# A nanobody against acyl carrier protein

The target was a bacterial acyl carrier protein.

Target sequence: MISDRELEKKILNVLEEEFELDPEDLKPEANLYEDLGLDSLDAVDMVVALEKAFGMKFTNQEALREVRTIADLFKLLKEIRDANIDAVSKNSSS

Starting nanobody, numbered sequentially along the chain: EVQLVESGGGLVQTGDSLRLSCAASGSSFSSYSFAWFRQAPGKQRELVARVDSSGSTRYADFAKVRFTISRDTAKQTVYLQMSSLRPEDTAVYYCAVDYGRDVYWGQGTQVTVSS

The two are predicted to dock like this:
Amino acid sequence: MISDRELEKKILNVLEEEFELDPEDLKPEANLYEDLGLDSLDAVDMVVALEKAFGMKFTNQEALREVRTIADLFKLLKEIRDANIDAVSKNSSS
Amino acid sequence: EVQLVESGGGLVQTGDSLRLSCAASGSSFSSYSFAWFRQAPGKQRELVARVDSSGSTRYADFAKVRFTISRDTAKQTVYLQMSSLRPEDTAVYYCAVDYGRDVYWGQGTQVTVSS
Repeated sequence: MISDRELEKKILNVLEEEFELDPEDLKPEANLYEDLGLDSLDAVDMVVALEKAFGMKFTNQEALREVRTIADLFKLLKEIRDANIDAVSKNSSS
Repeated sequence: EVQLVESGGGLVQTGDSLRLSCAASGSSFSSYSFAWFRQAPGKQRELVARVDSSGSTRYADFAKVRFTISRDTAKQTVYLQMSSLRPEDTAVYYCAVDYGRDVYWGQGTQVTVSS
């Protein structure tokens, strides 16, 4: 199970590498669009990069559209991590 | 609503050049940001290059030297100039546009690079 700290660090590494962002700008409250200068095409690129990094696929497009800040990204990925652990536990119990 | 039609794909040899075109119809072209993505069989779709409404560009690492994205407002067309093509560039290439908070995709154009 990936910890909150490790998950957050992995997300920040993806953002820094994919968009060549200054680590000092990657604060949880930073808005991806207004503060970091990304557009919706950058968001597609970010989603693909995160899927690759975590070996997963995002299936909830409405939840993705509600993401505005780095903290929102952290929350979404933590929810997906937690849902996958529950699903794996249930499938493994037999 | 905006529609995108890609063209210019085909079968080429290693080392060849190709220019892909993405014709945009509908709304104001000059306000939009555009990108090319590609998807090879069995792989995830990946960014190739993007250009925003100011003309600012960004490229994936594999594309930085060999590919150039450009836009022509008069023709309402976005281009991807590809040079020094390699077999690993074989993919379906998709044009995409930032339309509000949604992304619209073209149908894709196949590029196949033989050795």

All structures and outcomes here were computed rather than measured, so every statement about binding is a prediction.

## CDR1 and CDR2

We begin with S33→H in the binder's CDR1. The starting design had no reliable pose, so S33 had no contacts we could assign. The substitution was predicted to be advantageous, and this variant became the best design so far. H33 grazed the target's D39 and L41, perhaps because a histidine ring reaches farther than serine.

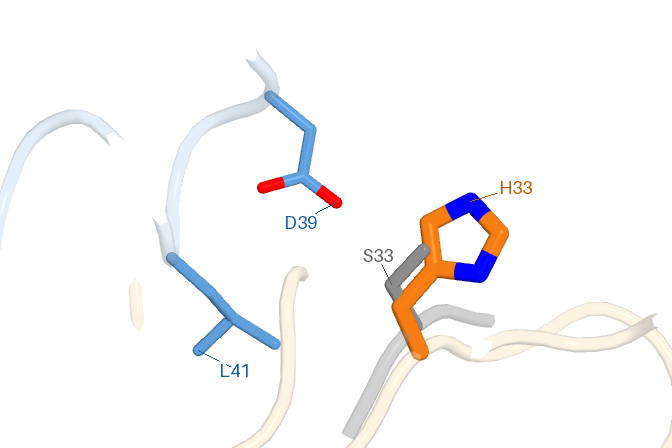
S33→H beside target D39 and L41, with the old side chain gray, the new one orange and target residues blue. Dashes in these pictures mark polar contacts in a single prediction; the discussion ignores those that don't recur across predictions.

Next door, F34 made only glancing contact with target L41. F34→L was predicted to be tolerated, but like every merely tolerated change, it was not kept. Leucine made the same faint contact, suggesting that the aromatic ring added little.

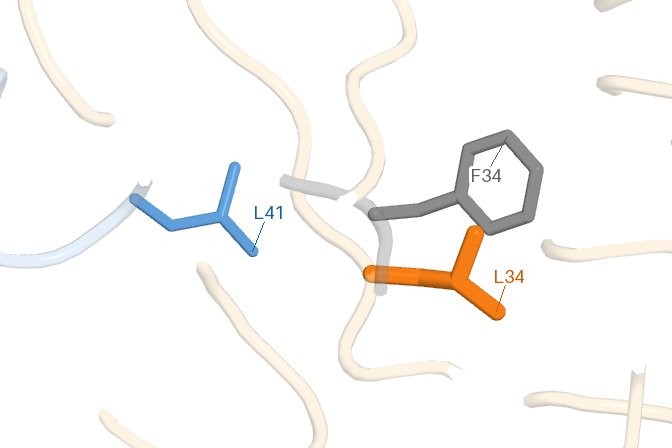
F34→L beside target L41.

D52→S altered a CDR2 residue with no consistent target contact. It was predicted to be severely damaging, leaving no dependable pose. The contacts do not explain this, though D52 may help shape its loop.

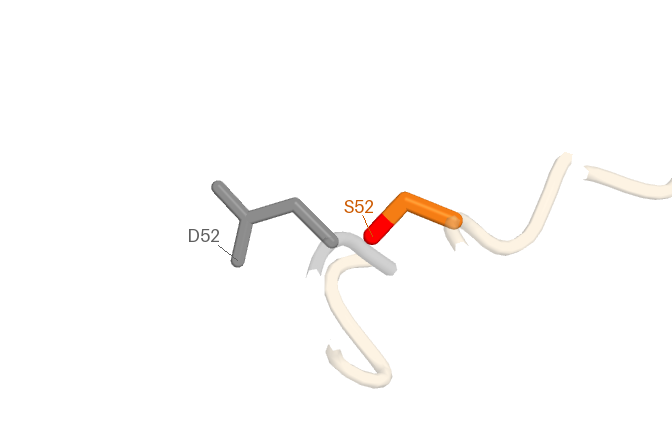
D52→S, with no target residue near enough to draw.

## CDR3 and the surface around target S40

In CDR3, D102→Q replaced an aspartate that just brushed target S40. This was predicted to be tolerated. Glutamine brushed S40 too, so the negative charge seemed dispensable.

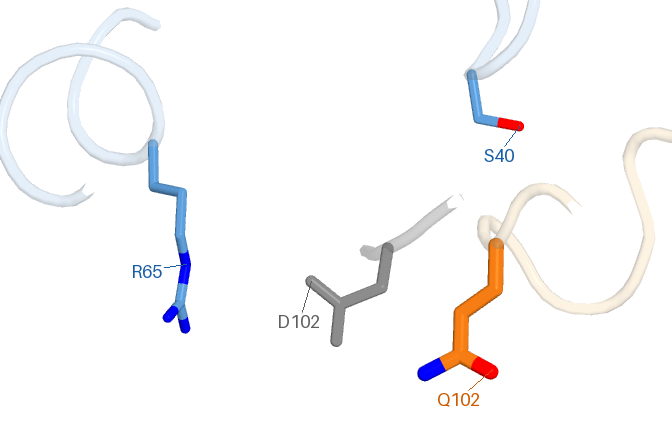
D102→Q with target S40 and R65.

At the base of that loop, A96 lightly touched target L41. A96→F was predicted to be highly damaging. The model could no longer place the binder reliably, plausibly because there was too little room for anything larger than alanine.

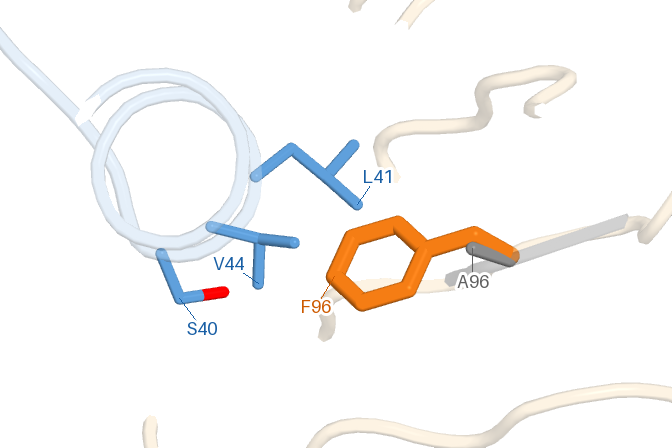
A96→F laid onto the earlier design's pose, with target S40, L41 and V44.

G100→H added a side chain where glycine had skimmed target S40. The variant was predicted to be tolerated. H100 made no lasting target contact, and although binder K64 formed a salt bridge with target E20, there was no net gain.

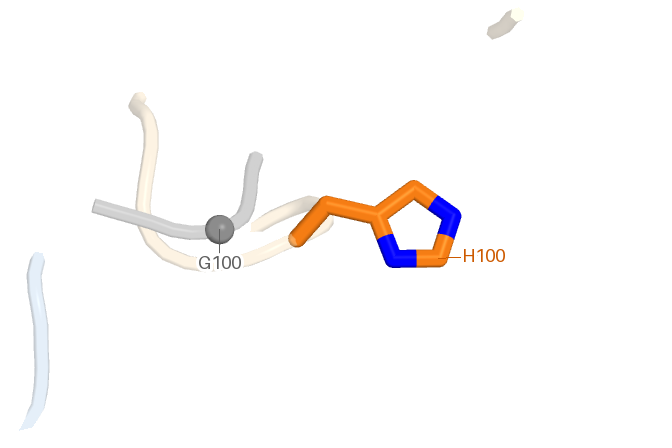
G100→H, with no target residue close enough to show.

Then came R101→G, at an arginine lying near the target's R68, another positive charge. Predicted to be advantageous, it was carried forward alongside H33. G101 grazed S40, and the K64 bridge to target E20 appeared again. Since that bridge had accompanied no gain in the previous variant, relief of charge repulsion is the likelier explanation.

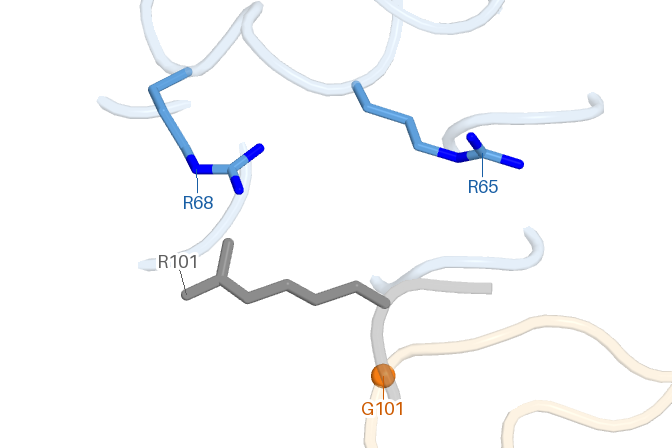
R101→G with target R65 and R68.

Binder D98 hydrogen-bonded to target S40 and rested against L41, while sitting near the like-charged D39. D98→I was predicted to be severely damaging, and no reliable pose remained. Isoleucine removes the repulsion but cannot accept a side-chain hydrogen bond, and that bond may have mattered more.

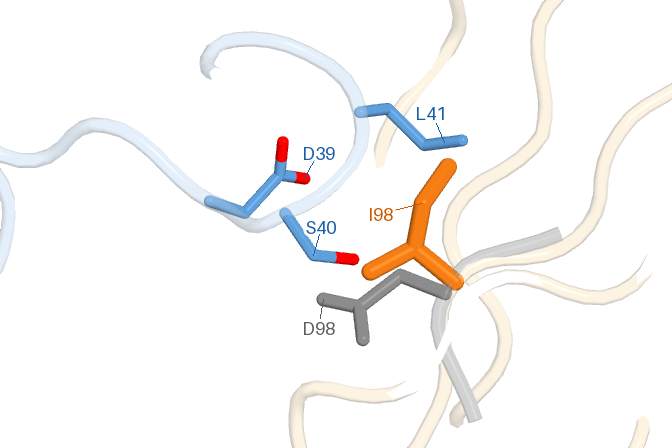
D98→I laid onto the earlier design's pose, with target D39, S40 and L41.

A96→V returned to the alanine at the edge of target L41. This substitution was predicted to be highly damaging, again without a trustworthy pose. With both valine and phenylalanine faring badly, the position appeared to need a very small side chain.

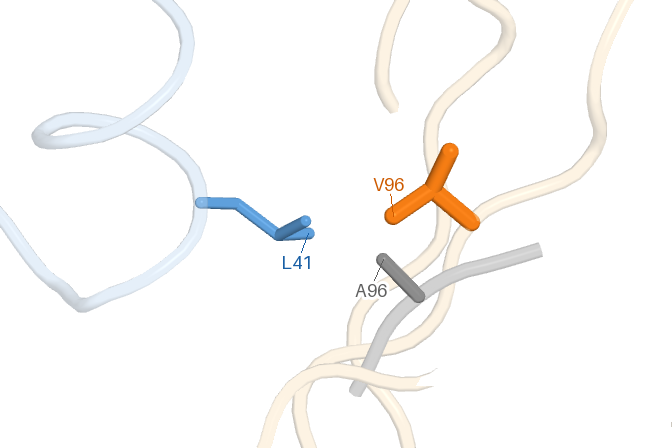
A96→V beside target L41.

## Around target F19, L41 and D42

In CDR2, R58 lay against target F19 and formed a salt bridge with D42. R58→M was predicted to be severely damaging. The binder lost its defined placement, probably because methionine offers a long nonpolar chain but no charge to pair with D42.

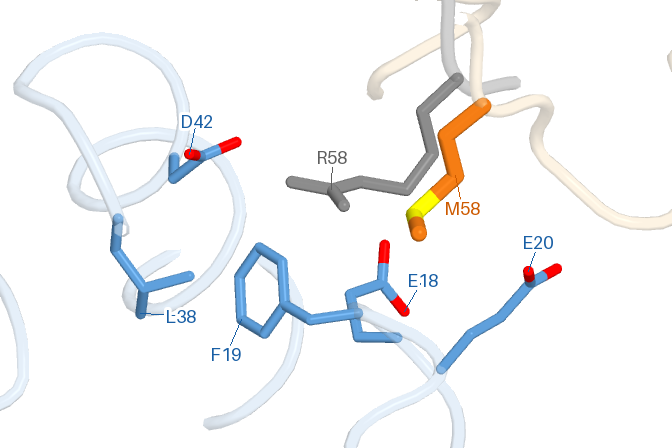
R58→M with target E18, F19, E20, L38 and D42.

Back in CDR3, D98→Y replaced the aspartate that bonded to target S40 and sat against L41 near D39. The variant was predicted to be strongly damaging, with no credible pose. Tyrosine can form hydrogen bonds, but its hydroxyl lies much farther out. Together with isoleucine, it suggested a need for a short, polar side chain.

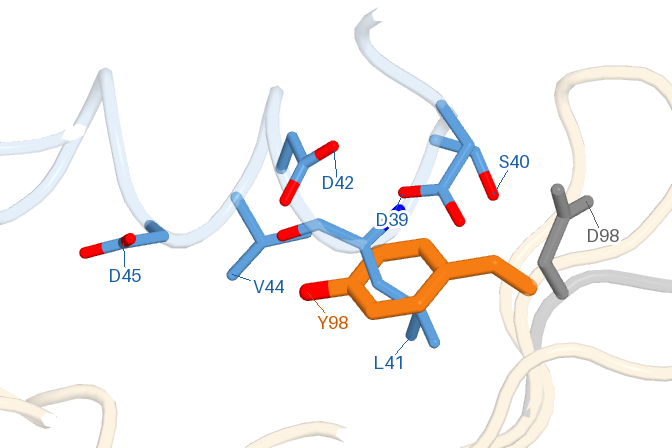
D98→Y laid onto the earlier design's pose, with target D39, S40, L41, D42, V44 and D45.

The neighboring V97 had only marginal contact with target L41. V97→H was predicted to be tolerated. Histidine kept that slight contact, perhaps because this side chain points mostly away from the target.

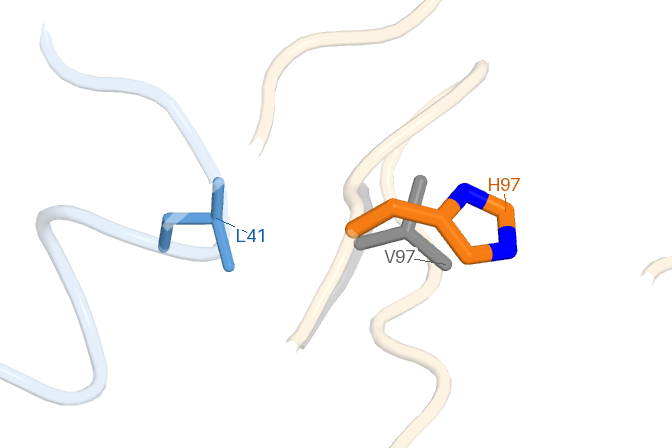
V97→H beside target L41.

D102→L put a hydrophobic residue where aspartate had brushed target S40. This too was predicted to be tolerated. Leucine still brushed S40, while binder D98 settled against target D39 and K64 lost its bridge to E20. As with glutamine, the chemistry at this position seemed to matter little.

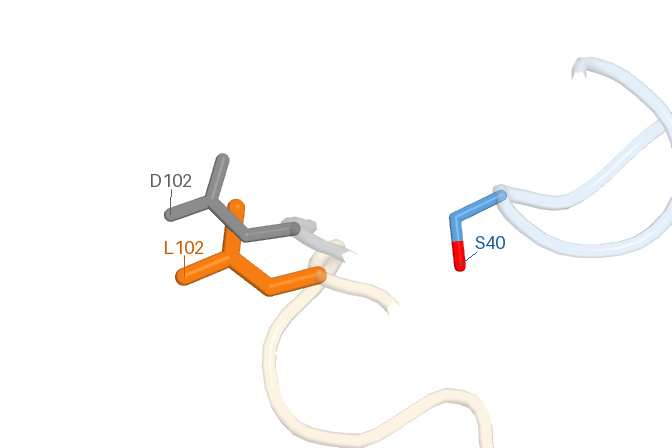
D102→L beside target S40.

In CDR1, A35 sat directly against target L41. A35→T was predicted to be highly damaging, and the pose became uncertain. Threonine adds a branch and a hydroxyl, either of which could spoil a snug fit against leucine.

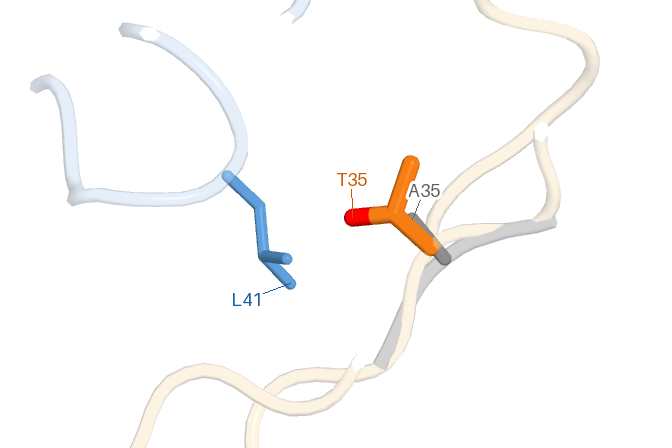
A35→T laid onto the earlier design's pose, with target L41.

R58→T revisited the arginine that contacted target F19 and paired with D42. It was predicted to be severely damaging, yielding no reliable complex. Threonine, like methionine, is uncharged, which again pointed to the lost salt bridge.

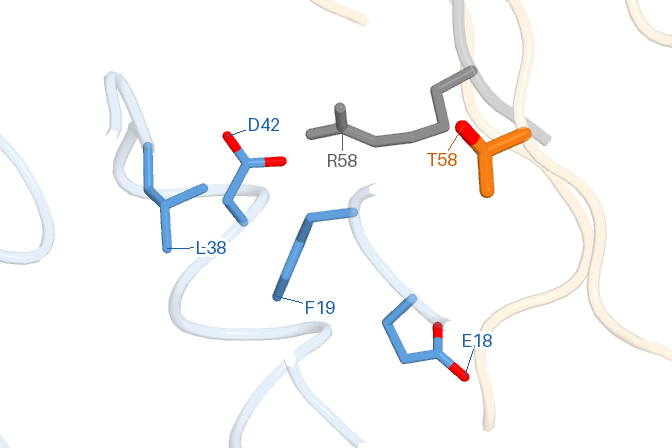
R58→T with target E18, F19, L38 and D42.

Another CDR2 arginine, R50, pressed against target D42 and formed a salt bridge with it. R50→H was predicted to be strongly advantageous, and joined H33 and G101 in the best design so far. H50 hydrogen-bonded to target D39 and nestled against both D39 and L41. Binder H33 also gained a hydrogen bond to D39, and D98 came to rest against that residue. The compact ring probably allowed a closer fit here, while R58 still supplied a positive partner for D42.

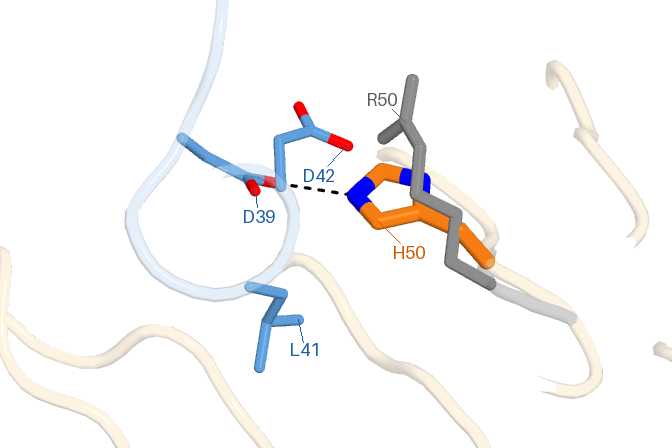
R50→H with target D39, L41 and D42.

In this design, R58 formed salt bridges with target D42 and D45, lay against F19 and hydrogen-bonded to the backbone of E18. R58→S was predicted to be damaging and was not kept. Serine held no stable target contact, and binder D98 lost its packing against D39. Every replacement tried here had removed the positive charge, which this acidic patch appeared to favor.

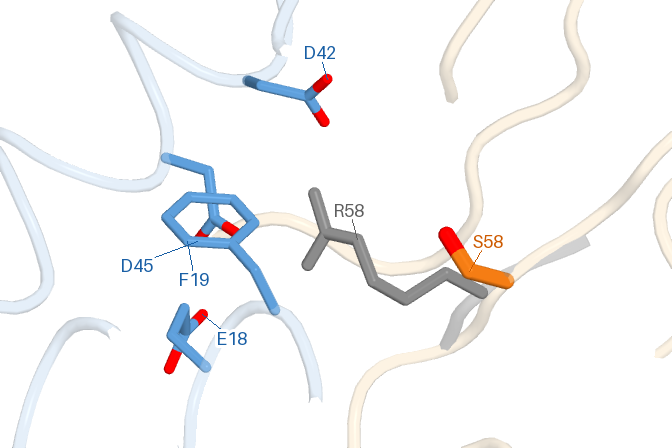
R58→S with target E18, F19, D42 and D45.

## The assembled interface

The best design overall carried S33→H/R50→H/R101→G. It was predicted to bind far better than the start, and its interface was modelled with confidence.

Final sequence: EVQLVESGGGLVQTGDSLRLSCAASGSSFSSYHFAWFRQAPGKQRELVAHVDSSGSTRYADFAKVRFTISRDTAKQTVYLQMSSLRPEDTAVYYCAVDYGGDVYWGQGTQVTVSS

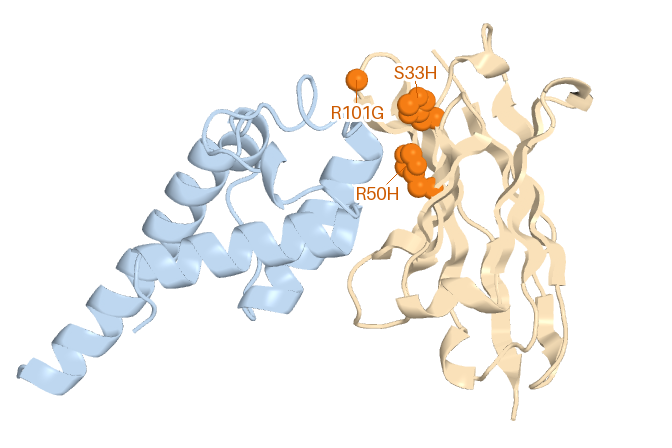
The final complex, with the target pale blue, the binder pale orange and side chains that differ from the start as orange spheres.

## What this target wants from a binder

The predictions favored a close fit around the target's loop residue D39 and the adjoining helix from S40 to D45. Binder H33 and H50 suited D39, as compact rings able to form hydrogen bonds. Target L41 was cradled by A35, H50, D98 and V103. Small alanines were favored at binder positions 35 and 96, a short hydrogen-bonding aspartate at 98, and a long, positive arginine at 58 to reach target D42 and D45.

The binder's framework extended the modelled interface, though these positions were never varied. F37 and W105 lay against target V44, L47 met D45, Q44 hydrogen-bonded to E51, and E46 formed a salt bridge with K52.

Binder positions 34, 97, 100 and 102 tolerated the changes tried. The predictions argued against enlarging A35 or A96, removing the charge of R58, placing a bulky hydrophobic residue at 98, or keeping a positive charge at 101 near target R68. They also favored retaining D52, even though it made no consistent contact with the target.